User: Which surface of human Kelch-like protein 35 does this antibody Fv cover?

Target BACK domain: LEGRLRAANSLALRRVAAAFSLAPLAERCGRVLRQAFAEVARHADFLELAPDEVVALLADPALGVAREEAVFEAAMRWVRHDAPARRGQLRRLLEHVRLPLLA

Starting Fv: VH: QVQLVESGGGVVRPGRSLRLSCAASGFTFSSYAMNWVRQAPGKGLEWVAYISKGGDRKYYRDSVKGRFTISRDDSKNTLYLQMNSLRTEDTAVYYCAREDDDYSIYRPPSFAMDVWGLGTTVTVSS VL: DIVMTQSPLSLSVTPGEPASISCRSSQSLAITPNNDLLDWYLQKPGHSPQLLIYLASNRESGVPDRFSGSGSGTEYTLKISRVEAEDVGVYYCMQNYGAPFTFGQGTKLEIK

In silico complex, binder last:
């Protein structure tokens, strides 16, 4: 499992690691996911995350993104995937992101 | 010119079915979530149903859930509302409405219904 | 369900005078500071509804600047600084924070 870790499977593998209490693997998955966030945010696995999971991910100060706009766009993709159920989460998703619309 | 035109309304008896259509023009229909909103005679506006862009997510008001089905055909730029088991309280003018898709780091999504159709009348009476 | 309550339900205004319509939601509609998921719509006699205000305070394109929206949290106001004859109709506030999406009862504005 660990030898095939990449951005595309990092969310799925982290869930497996958490389910089986494999702390070293879960930590490594977390690092890959943070380092390659822009790629991870484009995958269907990201769109299926629970609200608390997305908020925790976007709030992580170690998140590897070049621009705050990438965080905003990832949040919007997630919200718009199921906007009626998810639009109320925008406050939580964006509260740690500095954007002109928040000034 | 951005336009929405509903059709398929009529007079039917309770228990029967109708299918409403909403023809879209002047914009990229497939890029927008859509709603149905109705208005009973002399009454206010009432949201009925929502469909996401792509059609993967559908939501209904409780009073129509299980009886109405919202759908879309992006190749025909058309929104539909299949209304089964119609009741007298379904009597209304039915509007289709486009959900605004414009947002940025300067303007958050509003989700507002920025374009409305002309309406089509459904009368359910015995 | 989020309940939207408008007041007044009917308003009769002398042309050129201001008008004010209140809308209250049963829970907060805020999604970011200064951005609440609250719309105002106008339905003129014999017409479809049209969007006036989105995100509580932003005028839709083509809406005259005599219309303004304000408020946050659970309390919102639509103001018309100088009512004109073309402003006659029924005004609705609407929350689009969560399904089921809900409208206020409507406020009928008439000219004296």
């Amino acid at each position: 499992l660990e030898g095939r870790l990449r951005a595309a499977n990092s969310l799925a593998l982290r869930r497996v690691a958490a389910a089986f209490s494999l702390a070293p693997l879960a930590e490594r998955c977390g690092r890959v996911l943070r380092q390659a966030f822009a790629e991870v945010a484009r995958h269907a696995d990201f769109l299926e995350l629970a609200p608390d999971e997305v908020v925790a991910l976007l709030a992580d100060p170690a998140l590897g993104v070049a621009r705050e706009e990438a965080v905003f766009e990832a949040a919007m993709r997630w919200v718009r995937h199921d906007a009626p159920a998810r639009r109320g989460q925008l406050r939580r998703l964006l509260e740690h992101v500095r954007l002109p619309l928040l000034a | 010119q951005v336009q929405l035109v509903e059709s398929g309304g009529g007079v039917v008896r309770p228990g029967r079915s109708l299918r409403l259509s909403c023809a879209a023009s002047g914009f990229t229909f497939s890029s927008y979530a859509m709603n149905w909103v109705r208005q009973a005679p002399g009454k206010g506006l009432e949201w009925v149903a929502y469909i996401s862009k792509g059609g993967d997510r559908k939501y209904y008001r409780d009073s129509v859930k299980g009886r109405f089905t919202i759908s879309r055909d992006d190749s025909k730029n058309t929104l539909y509302l299949q209304m089964n088991s119609l009741r007298t309280e379904d009597t209304a003018v039915y509007y289709c409405a486009r959900e605004d898709d414009d947002y940025s780091i300067y303007r958050p999504p509003s989700f507002a219904m920025d374009v409305w159709g002309l309406g089509t009348t459904v009368t359910v009476s015995s | 369900d989020i309940v939207m309550t408008q007041s007044p339900l009917s308003l009769s205004v002398t042309p050129g005078e201001p008008a004010s319509i209140s809308c209250r939601s049963s829970q907060s509609l805020a999604i970011t500071p200064n951005n609440d998921l609250l719309d105002w719509y106008l339905q003129k006699p014999g017409h479809s509804p049209q969007l006036l205000i989105y995100l509580a305070s932003n005028r839709e394109s083509g809406v005259p600047d005599r219309f303004s929206g304000s408020g946050s949290g659970t309390e919102y106001t639509l103001k018309i600084s100088r009512v004109e004859a073309e402003d006659v109709g029924v005004y609705y506030c609407m929350q689009n924070y969560g399904a089921p999406f809900t409208f206020g009862q409507g406020t009928k504005l008439e000219i004296k």

Model: It covers a mostly helical face, where hydrophobic F72, M76, L90 and L101 lie alongside charged R80, D82 and R87. All structures and effects on binding here are a prediction model's presumably reasonable guesses, not measurements. H: and L: mark the binder's heavy and light chains, and target residues have no prefix. Numbering is sequential along each chain.

User: What about H:Y103→W, H:I105→L and H:F111→Q in CDR-H3?

Model: H:Y103 rests against F72, M76 and R80, H:I105 against E69, F72, L99 and P100, and H:F111 against A83, R87 and L90. The variant ranks worse than the start, which remains the baseline. It cannot be placed reliably, so contacts offer no explanation.

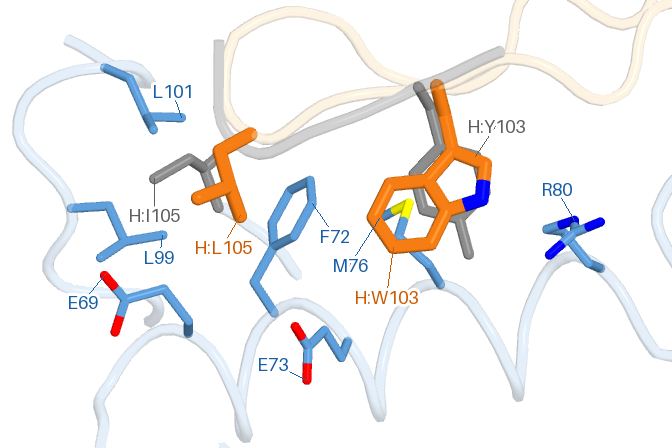
H:I105→L and H:Y103→W, with old side chains gray, new ones orange, and target residues including F72, M76 and R80 blue. Throughout, dashed lines are the polar contacts of just the one model drawn; the text counts only contacts that most of the models share.

User: And H:R57→Y with L:T32→S?

Model: In CDR-H2, H:R57 forms a salt bridge with D82, while L:T32 in CDR-L1 touches L101 and L102. Computed binding is about level, so the baseline stays. The tyrosine hydrogen-bonds to E48 and H81, perhaps offsetting the lost bridge, and the serine meets R91.

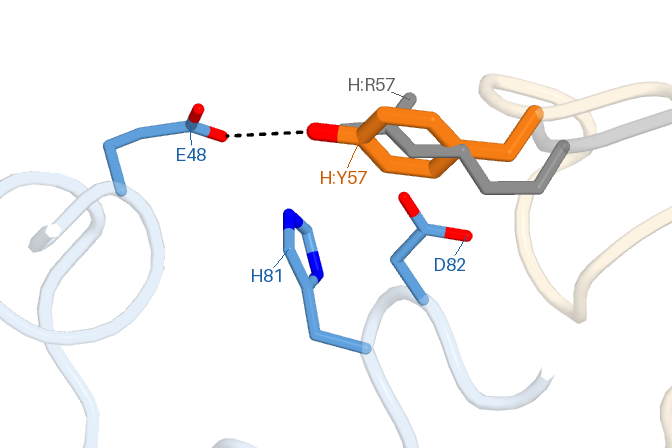
H:R57→Y beside E48, H81 and D82.

User: How do H:Y103→H and L:T32→F fare?

Model: The tyrosine covers F72 and M76 and hydrogen-bonds to R80; the threonine touches L101 and L102. The variant ranks about the same and is set aside. Histidine touches only R80, but phenylalanine reaches L90, R91, L94 and L102, possibly trading one hydrophobic patch for another.

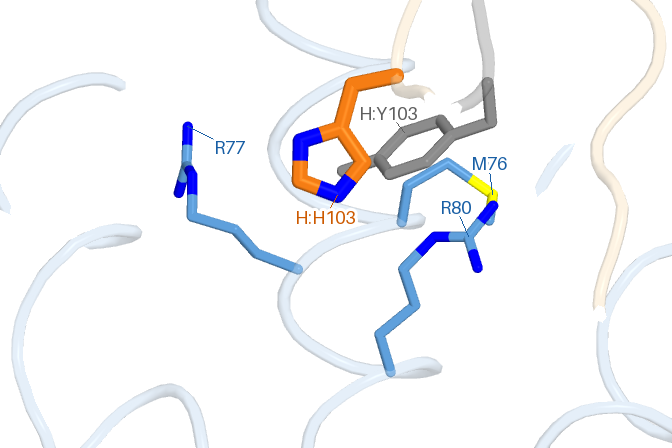
H:Y103→H near M76, R77 and R80, with the old binder laid onto the new pose.

User: What about H:R57→K and H:F111→W?

Model: The arginine bonds to H81 and D82, and the phenylalanine sits among A83, R87 and L90. This variant is predicted to bind better and becomes the baseline. Lysine touches D82 without a salt bridge, while tryptophan meets V79, A83 and R87. The larger ring may fill this site more fully, though neither edit is isolated.

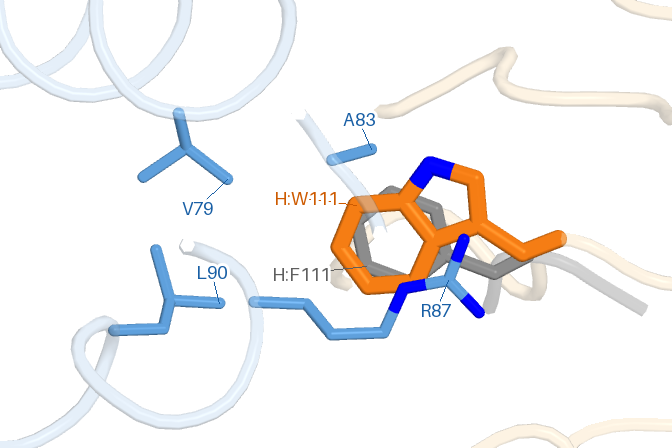
H:F111→W among V79, A83, R87 and L90.

User: And H:K57→Y, H:Y59→L and H:I105→M?

Model: H:K57 touches D82, H:Y59 hydrogen-bonds to it and leans on P84, and H:I105 meets F72, L99 and P100. Computed binding goes down, leaving the baseline in place. Methionine preserves the isoleucine's contacts, and leucine keeps only P84. Losing the H:Y59 hydroxyl may matter, although H:Y57 supplies its own hydrogen bond to D82.

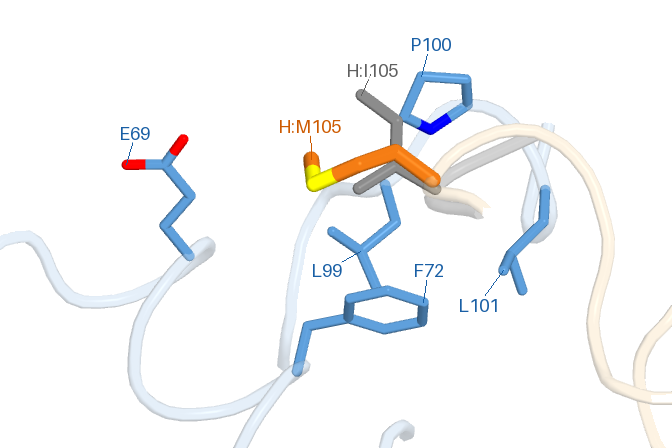
H:I105→M near F72, L99, P100 and L101.

User: What do L:N34→R, L:D36→S and L:Y97→F do?

Model: In CDR-L1, L:N34 grazes A103 and L:D36 has no lasting contact; L:Y97 in CDR-L3 lies over G88. The variant ranks slightly better, and all three edits carry forward. Arginine hydrogen-bonds to the A103 backbone, serine stays clear, and phenylalanine keeps G88. H:W111 and L:I31 also gain L90, so the modest benefit may be partly indirect.

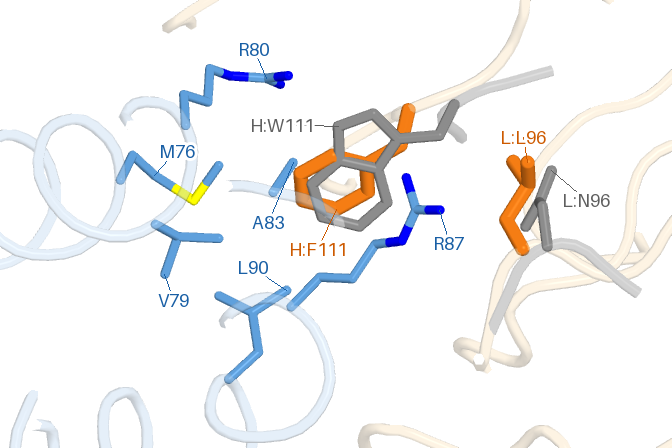
H:W111→F and L:N96→L with M76, V79, R87 and L90.

User: And H:Y103→M, H:W111→F and L:N96→L, which come just before those light-chain edits and are compared with the earlier baseline?

Model: There, H:Y103 touches F72, E73, M76 and R80, H:W111 meets V79, A83 and R87, and the L:N96 backbone bonds to R87. The ranking hardly moves, and these edits are dropped. Methionine meets E73, M76 and R77, phenylalanine adds M76, R80 and L90, and leucine keeps the backbone bond. This packing may offset the lost salt bridge between H:D101 and R80.

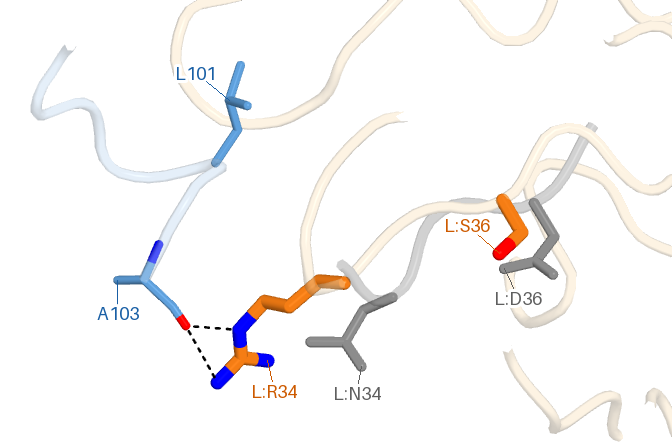
L:N34→R and L:D36→S near L101 and A103.

User: What about H:D100→H, H:D101→E and H:Y106→H?

Model: Within CDR-H3, H:D100 has no stable partner on the target, H:D101 pairs with R80, and H:Y106 touches P100. The variant outperforms the baseline in silico and replaces it. The longer glutamate keeps the salt bridge and also lies against R80, H:H106 meets L101, and H:H100 stays free. A closer fit around R80 is plausible, but no single edit can be credited.

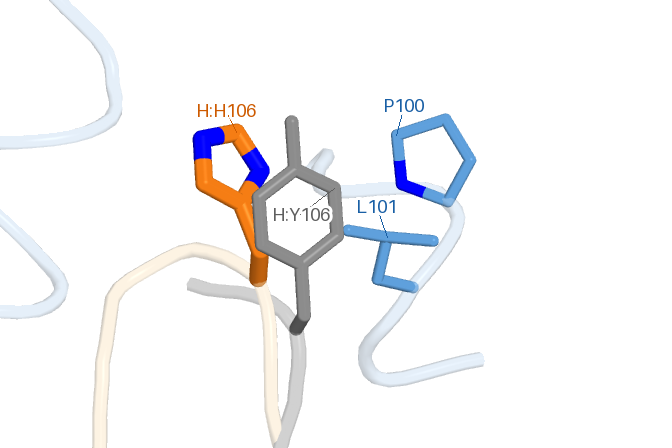
H:Y106→H beside P100 and L101.

User: And H:K53→D, L:R34→V and L:F101→E?

Model: H:K53 in CDR-H2 sits near the similarly charged R80, L:R34 now just brushes A103, and L:F101 in CDR-L3 covers P84 and R87. Computed binding is essentially unchanged, so the baseline holds. Aspartate and valine make no lasting contact. Glutamate forms a salt bridge with R87, perhaps compensating for the lost ring.

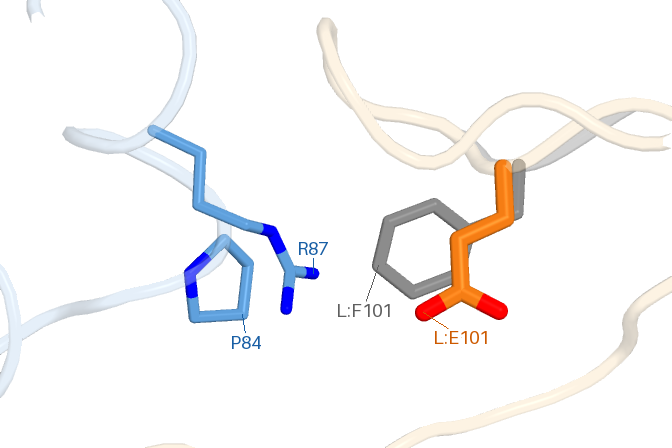
L:F101→E beside P84 and R87.

User: How about H:E99→Y, H:S104→Y and H:I105→F?

Model: H:E99 pairs with R87, H:S104 grazes F72, and H:I105 touches E69, F72 and L99. The variant is predicted to bind worse and is dropped. H:Y99 hydrogen-bonds to R87, H:Y104 still only grazes F72, and H:F105 meets E68, E69, F72 and L101. Salt bridges to both R87 and R80 disappear, a likely cost.

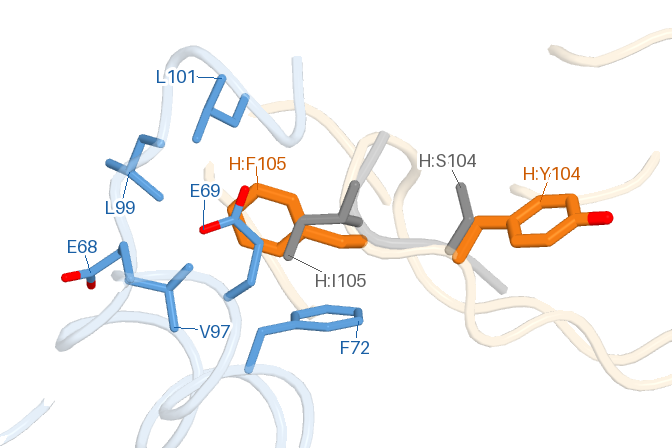
H:I105→F and H:S104→Y near E68, E69, F72 and L101.

User: What about H:Y103→M, H:P109→M and H:W111→D?

Model: H:Y103 covers F72, M76 and R80. H:P109 and H:W111 share M76 and L90, and the tryptophan also meets V79 and R87. The variant ranks far worse, so the baseline stays. The pose shifts: H:M103 merely skims R80, H:M109 meets R87 and L90, and H:D111 pairs with R87 in place of H:E99. Putting a charge into a largely hydrophobic site probably contributes.

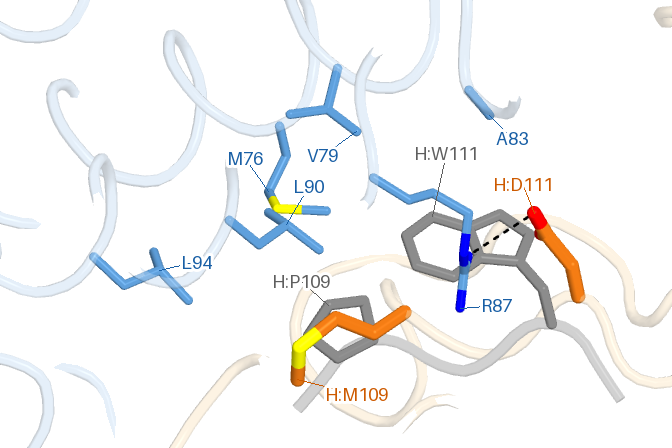
H:W111→D and H:P109→M among M76, V79, R87 and L90.

User: And H:K53→D, H:G54→D and H:H100→D?

Model: H:K53 lies near R80, while the other two have no persistent contact. This variant underperforms in silico and is not kept. H:D53 only brushes R80, and the other aspartates find no partner. The harm may be indirect, since H:Y103 loses its hydrogen bond to R80 and H:W111 loses M76.

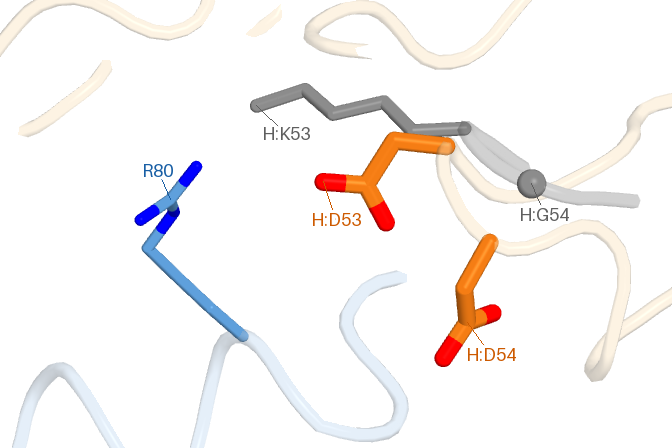
H:K53→D and H:G54→D with R80.

User: How do H:K53→D, H:P109→M and L:R34→I compare?

Model: The lysine neighbors R80, the proline rests on M76 and L90, and the arginine grazes A103. Computed binding goes down, and the baseline stands. Methionine keeps the proline's partners, while the other two stay off the target. H:Y103 loses F72 and its bond to R80, hinting that proline helps shape CDR-H3.

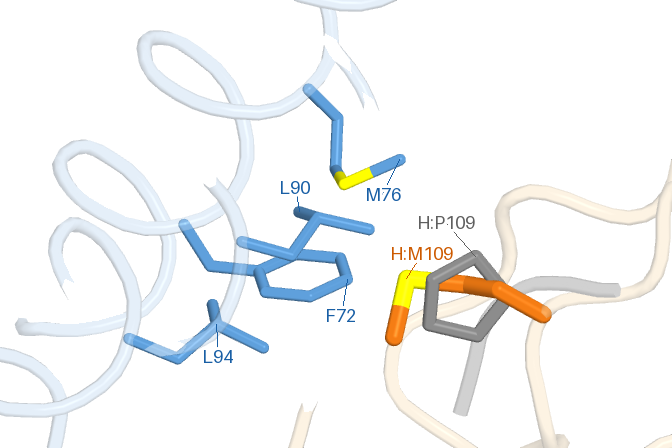
H:P109→M near F72, M76, L90 and L94.

User: And H:K57→N, H:Y59→D and L:F97→L?

Model: H:K57 touches D82, H:Y59 bonds to D82 and covers P84, and L:F97 lies over G88. The variant is predicted to bind far worse and is discarded. Asparagine bonds to the H81 backbone, aspartate keeps only P84, and leucine meets R87 and G88. Letting go of D82 probably hurts, and H:E101 also loses its bridge to R80, though H:D102 gains one.

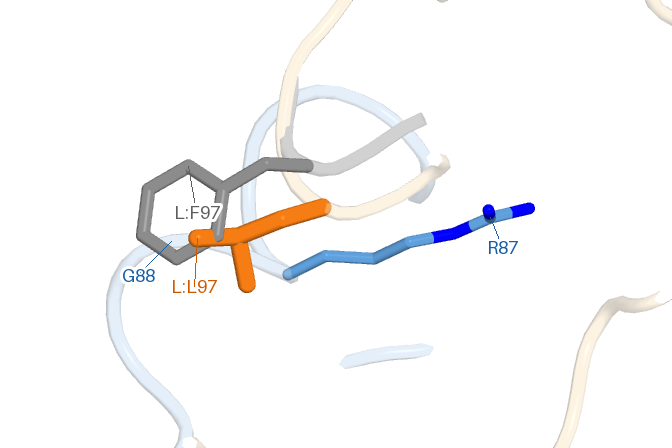
L:F97→L beside R87 and G88.

User: Which design ranks best overall?

Model: It is this Fv: VH: QVQLVESGGGVVRPGRSLRLSCAASGFTFSSYAMNWVRQAPGKGLEWVAYISKGGDKKYYRDSVKGRFTISRDDSKNTLYLQMNSLRTEDTAVYYCAREHEDYSIHRPPSWAMDVWGLGTTVTVSS VL: DIVMTQSPLSLSVTPGEPASISCRSSQSLAITPRNSLLDWYLQKPGHSPQLLIYLASNRESGVPDRFSGSGSGTEYTLKISRVEAEDVGVYYCMQNFGAPFTFGQGTKLEIK

It carries H:R57→K, H:D100→H, H:D101→E, H:Y106→H, H:F111→W, L:N34→R, L:D36→S and L:Y97→F. It ranks far better than the start, with moderate confidence in the predicted interface.

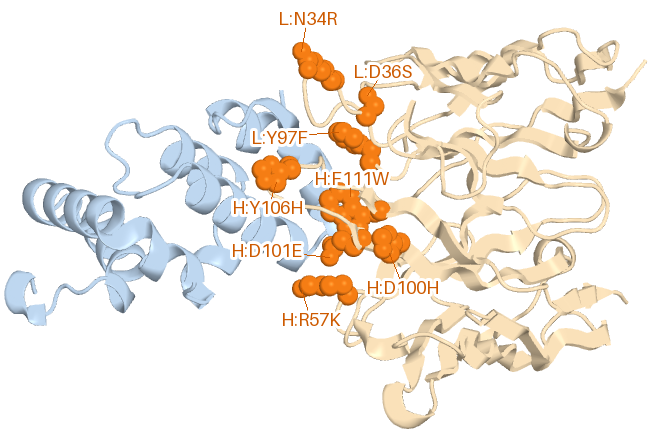
The whole final complex, with the target pale blue, the binder pale orange, and side chains that differ from the start as orange spheres.

User: What does this target want from a binder?

Model: The edits come in groups, so lessons about single positions are inferences. The predictions favor an aromatic ring at H:111 and proline at H:109 against M76 and L90, with isoleucine at H:105 beside F72. Around that hydrophobic core, they favor acids at H:99 and H:101 for R87 and R80, and tyrosine at H:59 for D82 and P84. H:Y103 spans F72, M76 and R80, though histidine or methionine can be tolerated there. The light chain adds nonpolar cover through L:I31, L:F97 and L:F101.

The predictions argue against polar or charged residues at H:111, replacing H:Y59 or H:P109, and adding acids to CDR-H2 simply because a target arginine lies nearby.